# Reading a nanobody interface with a FeoA protein

The target is a FeoA family protein from Thermodesulfobacteriaceae, a family associated with bacterial ferrous iron uptake.

Target sequence: MPKLSKVNLGKRVKVVSVEGPPSVKQRLKEMGITPGVELQIVRIAPLADPVDVEVRGYHLSIRKKEAELIEVEVIG

Starting nanobody (VHH) sequence: DVQLVESGGGLVQPGGSLRLSCAASGFTSSIKLMSWFRQAPGKEREFIGAIDLFLGMAVYADSEKGRFTISRDNSKNTLYLQMNSLRPEDTAVYYCAAGRGGHPRYPSSYDYWGQGTLVTVSS

A model of the two together, with the target as the first chain:
Amino acid sequence: MPKLSKVNLGKRVKVVSVEGPPSVKQRLKEMGITPGVELQIVRIAPLADPVDVEVRGYHLSIRKKEAELIEVEVIG
Amino acid sequence: DVQLVESGGGLVQPGGSLRLSCAASGFTSSIKLMSWFRQAPGKEREFIGAIDLFLGMAVYADSEKGRFTISRDNSKNTLYLQMNSLRPEDTAVYYCAAGRGGHPRYPSSYDYWGQGTLVTVSS
Repeated sequence: MPKLSKVNLGKRVKVVSVEGPPSVKQRLKEMGITPGVELQIVRIAPLADPVDVEVRGYHLSIRKKEAELIEVEVIG
Repeated sequence: DVQLVESGGGLVQPGGSLRLSCAASGFTSSIKLMSWFRQAPGKEREFIGAIDLFLGMAVYADSEKGRFTISRDNSKNTLYLQMNSLRPEDTAVYYCAAGRGGHPRYPSSYDYWGQGTLVTVSS
């Protein structure tokens, strides 16, 4: 299962798990990054940091180091 | 005492740009979220975007379509909203808010609100 930081622009993914310290996992969960959530990669900034994803109704700019903690399944 | 004071509002022509500031004071370490909302006449308060102070992660409502940028000056405890390509429908009172957690798009995530600054976009 790739990390979100490794997924190419334009792909749609489903979150499988979130790794890292409990405080980071909690905050990502509160931001809506939980197992089963679908994300669309809509922009990758220079040096792949940050990565912009679309979640229904809003989008997130996720720093590379947090994107490395998010395990995903590519679904389209 | 946590206080948020917005500034930078005013009259601007369509297509113009404006930068709003939100000066924060009295923050405790429990404050993890700062955001901008706006409220146009006759409408509900609308989420614009936020910065998670713990993760350094930005969240934006899709309706801005990349015209607005939120940034923060850590040394001055100041949140900024850069607004470009302004349109008449951007006319609203713009509010700064701060909270201890939760999802940024909900007003209930915020414990503290500024009094707002008026932005009018008109020719």

The site on the target combines helical residues, including Arg27, Leu28, Met31 and Glu66, with a strand running from Tyr58 to Ile62. Numbering is sequential along each chain and follows no antibody scheme.

All structures here are computed, so every effect on binding is a prediction, not a measurement. Each trial is compared with the parent, the best design so far.

## 1. L55I

Problem: What does L55I do in the binder's CDR2?

Solution: It is predicted to be beneficial and is carried forward. Like leucine, Ile55 rests against target Arg27, Leu28 and Glu66, so its different branching may simply fit better. Nearby, binder Met57 reaches target Ile33, binder Val59 reaches target Met31, and binder Asp62 pairs backbones with target Gly57, although CDR3 gives up some contacts.

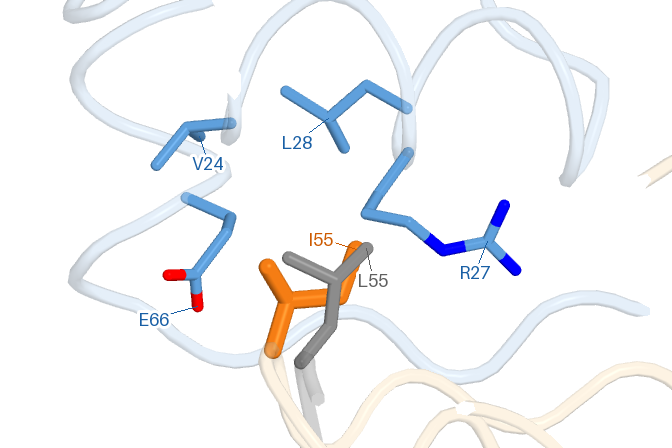
L55I beside target Val24, Arg27, Leu28 and Glu66, with the old side chain gray, the new one orange and target residues blue. Dashes in these pictures mark polar contacts in a single prediction; the text follows the consensus of the predictions, so the two can differ.

## 2. I55F and G102Q

Problem: How does I55F in CDR2 fare with G102Q in CDR3?

Solution: The pair scores far below the parent. Ile55 lies against target Arg27, Leu28 and Glu66, and Gly102's backbone hydrogen-bonds to target Glu30, but the variant has no reliable pose. Either larger side chain could cause crowding.

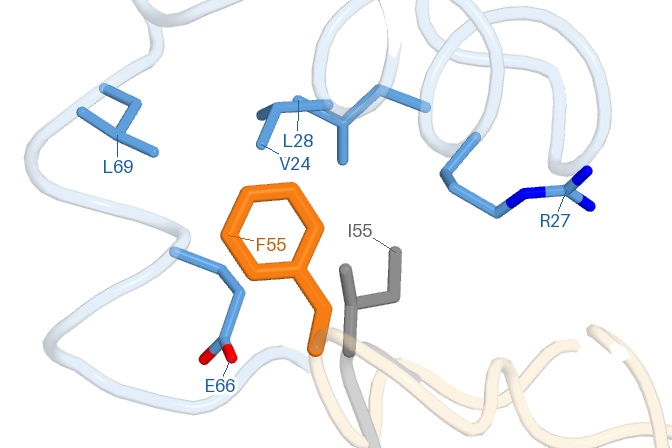
I55F among target Val24, Arg27, Leu28, Glu66 and Leu69.

## 3. P104V

Problem: What follows from P104V in CDR3?

Solution: This replacement is computed to be unfavorable. Valine keeps proline's contact with target Met31, but binder His103 loses its hydrogen bond to the target's Glu30 backbone, and binder Phe54 leaves target Ser23. Removing the ring may shift the loop without adding anything in return.

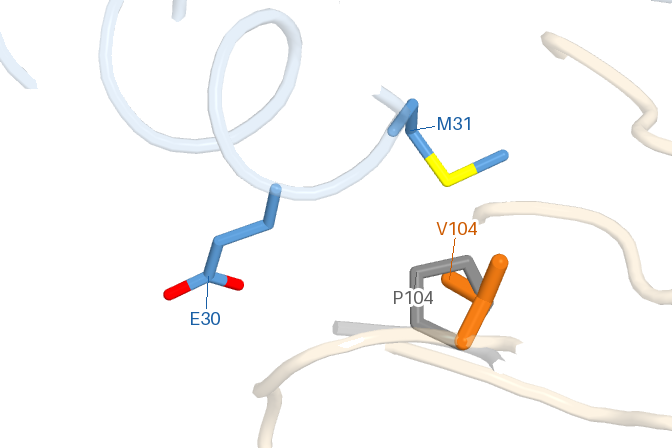
P104V near target Glu30 and Met31.

## 4. G56V and G102A

Problem: What happens with G56V in CDR2 plus G102A in CDR3?

Solution: The variant underperforms in silico. Gly56 skims target Ser61 and Arg63, while valine only grazes the latter. Ala102 lacks glycine's backbone hydrogen bond to target Glu30, and binder His103 loses its bond there too. Either position may benefit from glycine's flexibility.

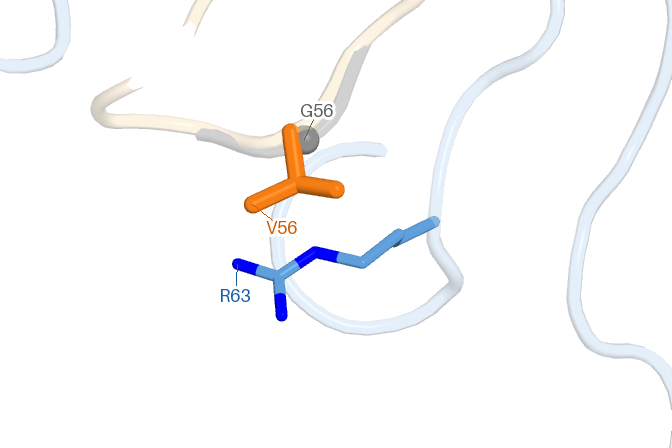
G56V next to target Arg63.

## 5. I55V and G101A

Problem: How does I55V in CDR2 combine with G101A in CDR3?

Solution: Together they are predicted to be strongly deleterious. The shorter Val55 keeps target Arg27 and Glu66 but no longer reaches Leu28. Binder position 101 only brushes the target before and after. Lost hydrophobic contact is a plausible cause, though the alanine may contribute.

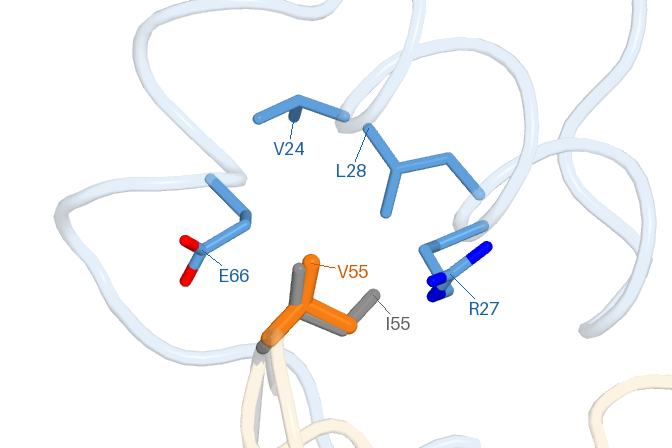
I55V with target Val24, Arg27, Leu28 and Glu66.

## 6. D52W

Problem: What is the effect of D52W in CDR2?

Solution: It is computed to be highly unfavorable. Asp52 forms a salt bridge with target Arg27 and sits against target Met31, whereas the variant cannot be placed with confidence. Tryptophan removes the negative charge and probably needs more room than is available.

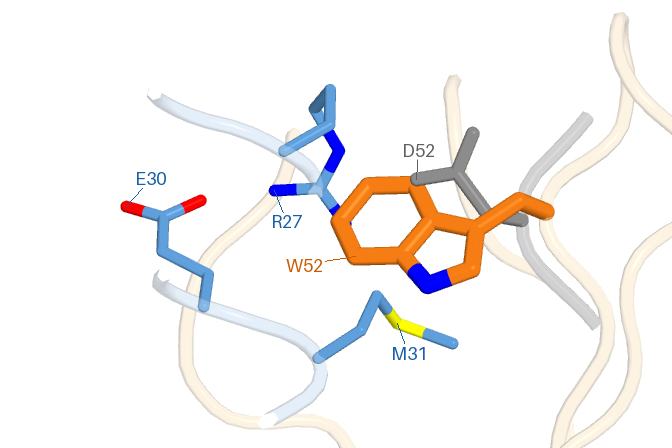
D52W laid onto the parent's pose, by target Arg27, Glu30 and Met31.

## 7. V59S

Problem: Does V59S in CDR2 change the prediction?

Solution: It is predicted to be about neutral, and the parent stays. Valine contacts target Met31, Tyr58 and Leu60, which the small, polar serine hardly reaches. That packing apparently contributes little.

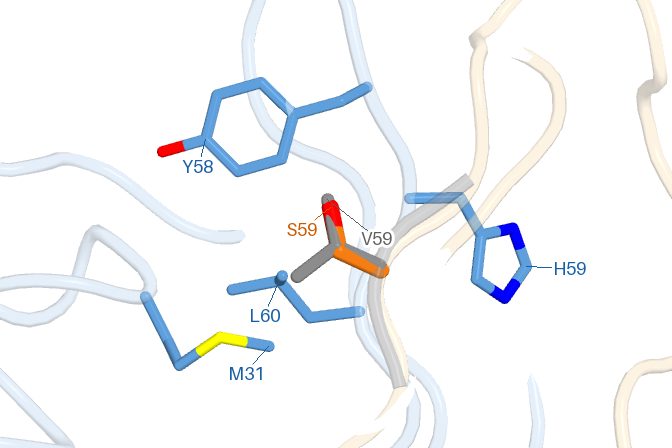
V59S facing target Met31, Tyr58, His59 and Leu60.

## 8. I55E and H103Y

Problem: What comes of I55E in CDR2 with H103Y in CDR3?

Solution: The combination is predicted to be severely damaging, and its pose is uncertain. Glutamate puts a negative charge where Ile55 meets the target's hydrophobic Leu28 and acidic Glu66. Tyrosine replaces a histidine that hydrogen-bonds to the target's Glu30 backbone. Either could be responsible.

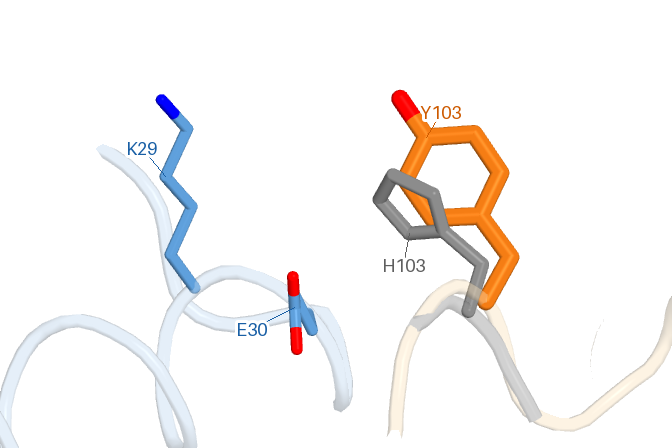
H103Y overlaid on the parent's pose, near target Lys29 and Glu30.

## 9. D52Y

Problem: How does CDR2 respond to D52Y?

Solution: This variant scores far below the parent and yields no dependable pose. Tyrosine can hydrogen-bond but cannot reproduce aspartate's salt bridge with target Arg27. As with tryptophan, lost charge and added bulk are both plausible causes.

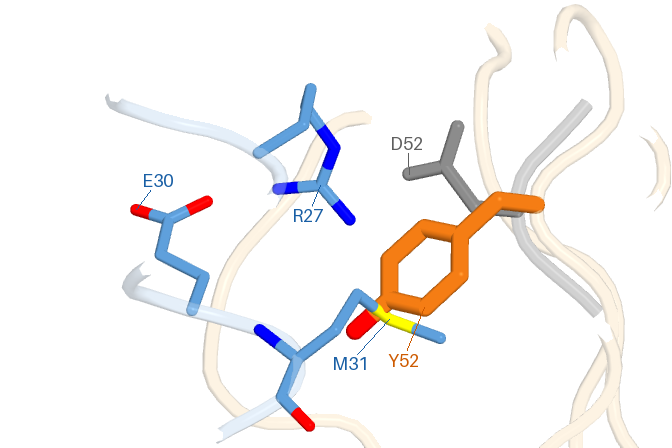
D52Y superimposed on the parent's pose, with target Arg27, Glu30 and Met31.

## 10. P104Q

Problem: What does P104Q bring to CDR3?

Solution: It is predicted to be strongly deleterious. Proline leans on target Met31, while the glutamine variant has no trustworthy placement. A flexible, polar amide is probably a poor partner for methionine's nonpolar surface.

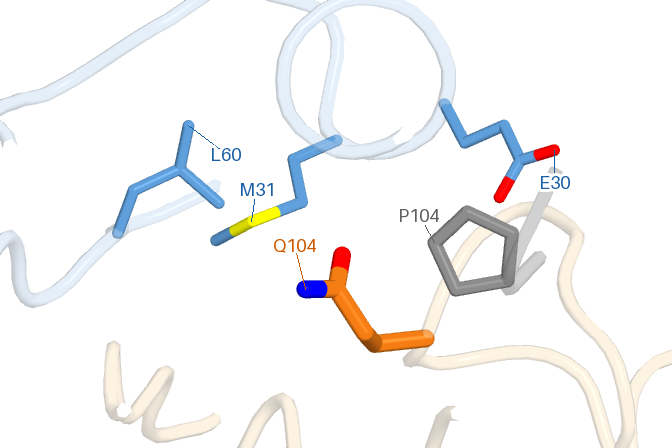
P104Q alongside target Glu30, Met31 and Leu60.

## 11. I55Q

Problem: How does I55Q in CDR2 compare with the parent?

Solution: It greatly underperforms in silico, leaving the pose unresolved. Isoleucine's contacts with target Arg27, Leu28 and Glu66 would fall to a polar side chain. This lone replacement suggests that the patch prefers a hydrophobic partner despite its charged residues, whose side chains have nonpolar stems.

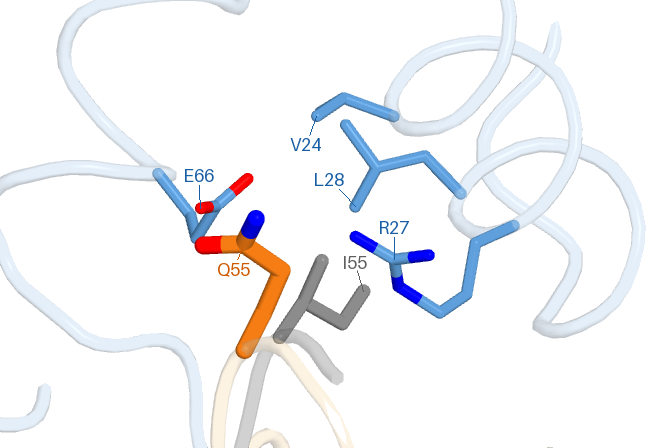
I55Q amid target Val24, Arg27, Leu28 and Glu66.

## 12. F54P and I55V

Problem: What results from the adjacent CDR2 replacements F54P and I55V?

Solution: The pair is computed to be very unfavorable, with no convincing pose. Proline removes the aromatic ring covering target Ser23 and Val24 and restricts the backbone, while valine shortens the side chain touching target Leu28. Both variants containing I55V fare poorly, but neither isolates it.

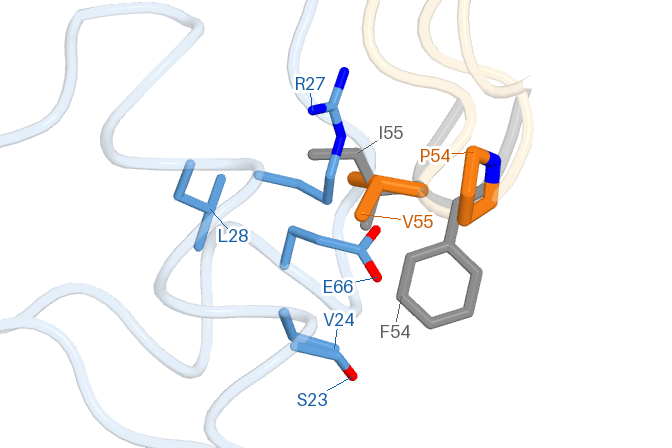
F54P and I55V with target Ser23, Val24, Arg27, Leu28 and Glu66.

## 13. A58T and P104Y

Problem: What happens when A58T in CDR2 accompanies P104Y in CDR3?

Solution: The variant scores above the parent, and both replacements are kept. Thr58 preserves the backbone hydrogen bond with target Ser61. Tyr104 retains proline's contact with target Met31 and adds target Tyr58. Binder Lys32 and Phe47 now meet target Arg27 and Tyr58, respectively, though binder His103 loses its bond to target Glu30. Broader aromatic packing could explain the gain, but neither replacement is tested alone.

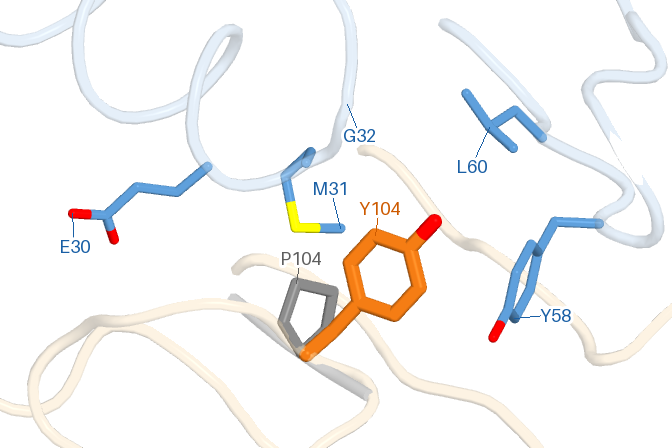
P104Y among target Glu30, Met31, Gly32, Tyr58 and Leu60.

## 14. M57I

Problem: What is the outcome of M57I in CDR2?

Solution: It is predicted to be advantageous and joins the parent. Isoleucine keeps target Met31, Leu60 and Ile62 but lets go of Ile33. The backbone of neighboring binder Gly56 gains hydrogen bonds to target Arg63 and Glu66, while binder Gly102 loses its bond to target Glu30. The stiffer, β-branched side chain may settle CDR2 against the target strand.

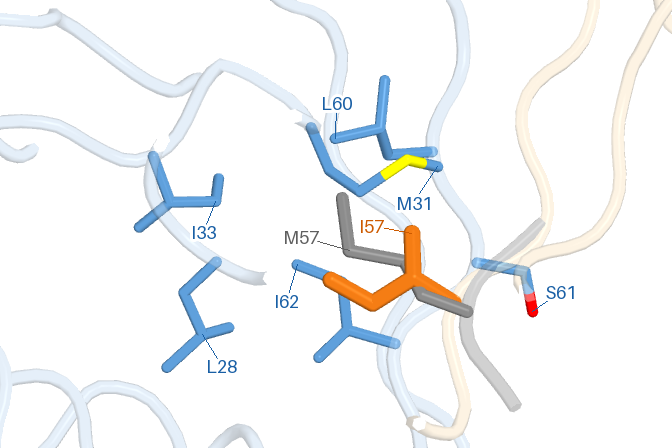
M57I near target Leu28, Met31, Ile33, Leu60, Ser61 and Ile62.

## 15. R105L

Problem: How does R105L in CDR3 fare?

Solution: It scores far below the parent. Leucine still touches target Tyr58 but cannot make arginine's hydrogen bond to it. Binder Gly56 also loses its bonds to target Arg63 and Glu66, suggesting that arginine helps orient the wider interface.

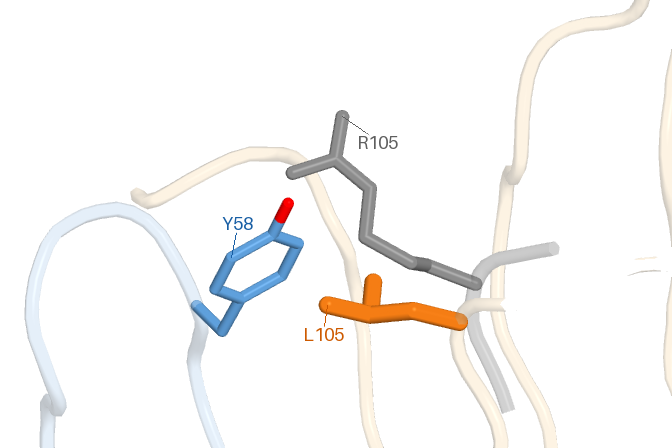
R105L beside target Tyr58.

## 16. G56D

Problem: What does G56D do in CDR2?

Solution: It is predicted to be highly damaging. Aspartate keeps glycine's backbone hydrogen bonds to target Arg63 and Glu66, and adds packing and a salt bridge with that arginine. These contacts do not explain the result. Backbone strain from replacing glycine is one possibility.

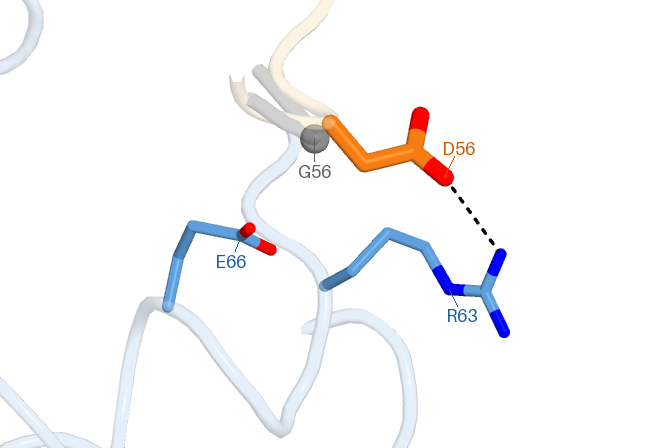
G56D next to target Arg63 and Glu66.

## The resulting design

The best design comes from trial 14. It carries L55I, M57I, A58T and P104Y, scores far above the start and has a confidently predicted interface.

Final sequence: DVQLVESGGGLVQPGGSLRLSCAASGFTSSIKLMSWFRQAPGKEREFIGAIDLFIGITVYADSEKGRFTISRDNSKNTLYLQMNSLRPEDTAVYYCAAGRGGHYRYPSSYDYWGQGTLVTVSS

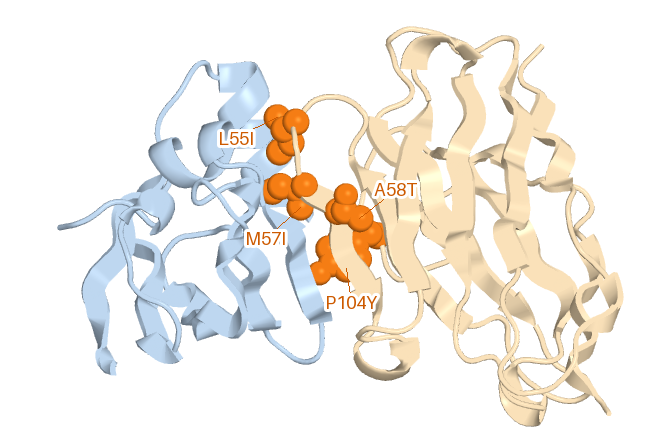
The whole final complex, with the target pale blue, the binder pale orange and side chains that differ from the start as orange spheres.

## What this target wants from a binder

The predictions favor a CDR2 that spans the target's helical surface and strand. On the helical side, they favor a small acidic residue at binder position 52 opposite target Arg27, and isoleucine at 55 reaching target Leu28. Binder Phe54 covers target Ser23 and Val24, though it is never varied alone.

Along the strand, they favor isoleucine at binder position 57 and glycine at 56, with binder residues 56, 58, 60 and 62 pairing with the target's backbone. Binder position 59 tolerates serine. In CDR3, the preferred arrangement has Tyr104, tested only alongside binder Thr58, bridging target Met31 and Tyr58, and Arg105 hydrogen-bonding to that same target tyrosine.

In the binder, the predictions argue against bulky aromatics at 52, polar side chains at 55, valine or glutamine at 104, leucine at 105, and aspartate at 56, even though it adds a salt bridge.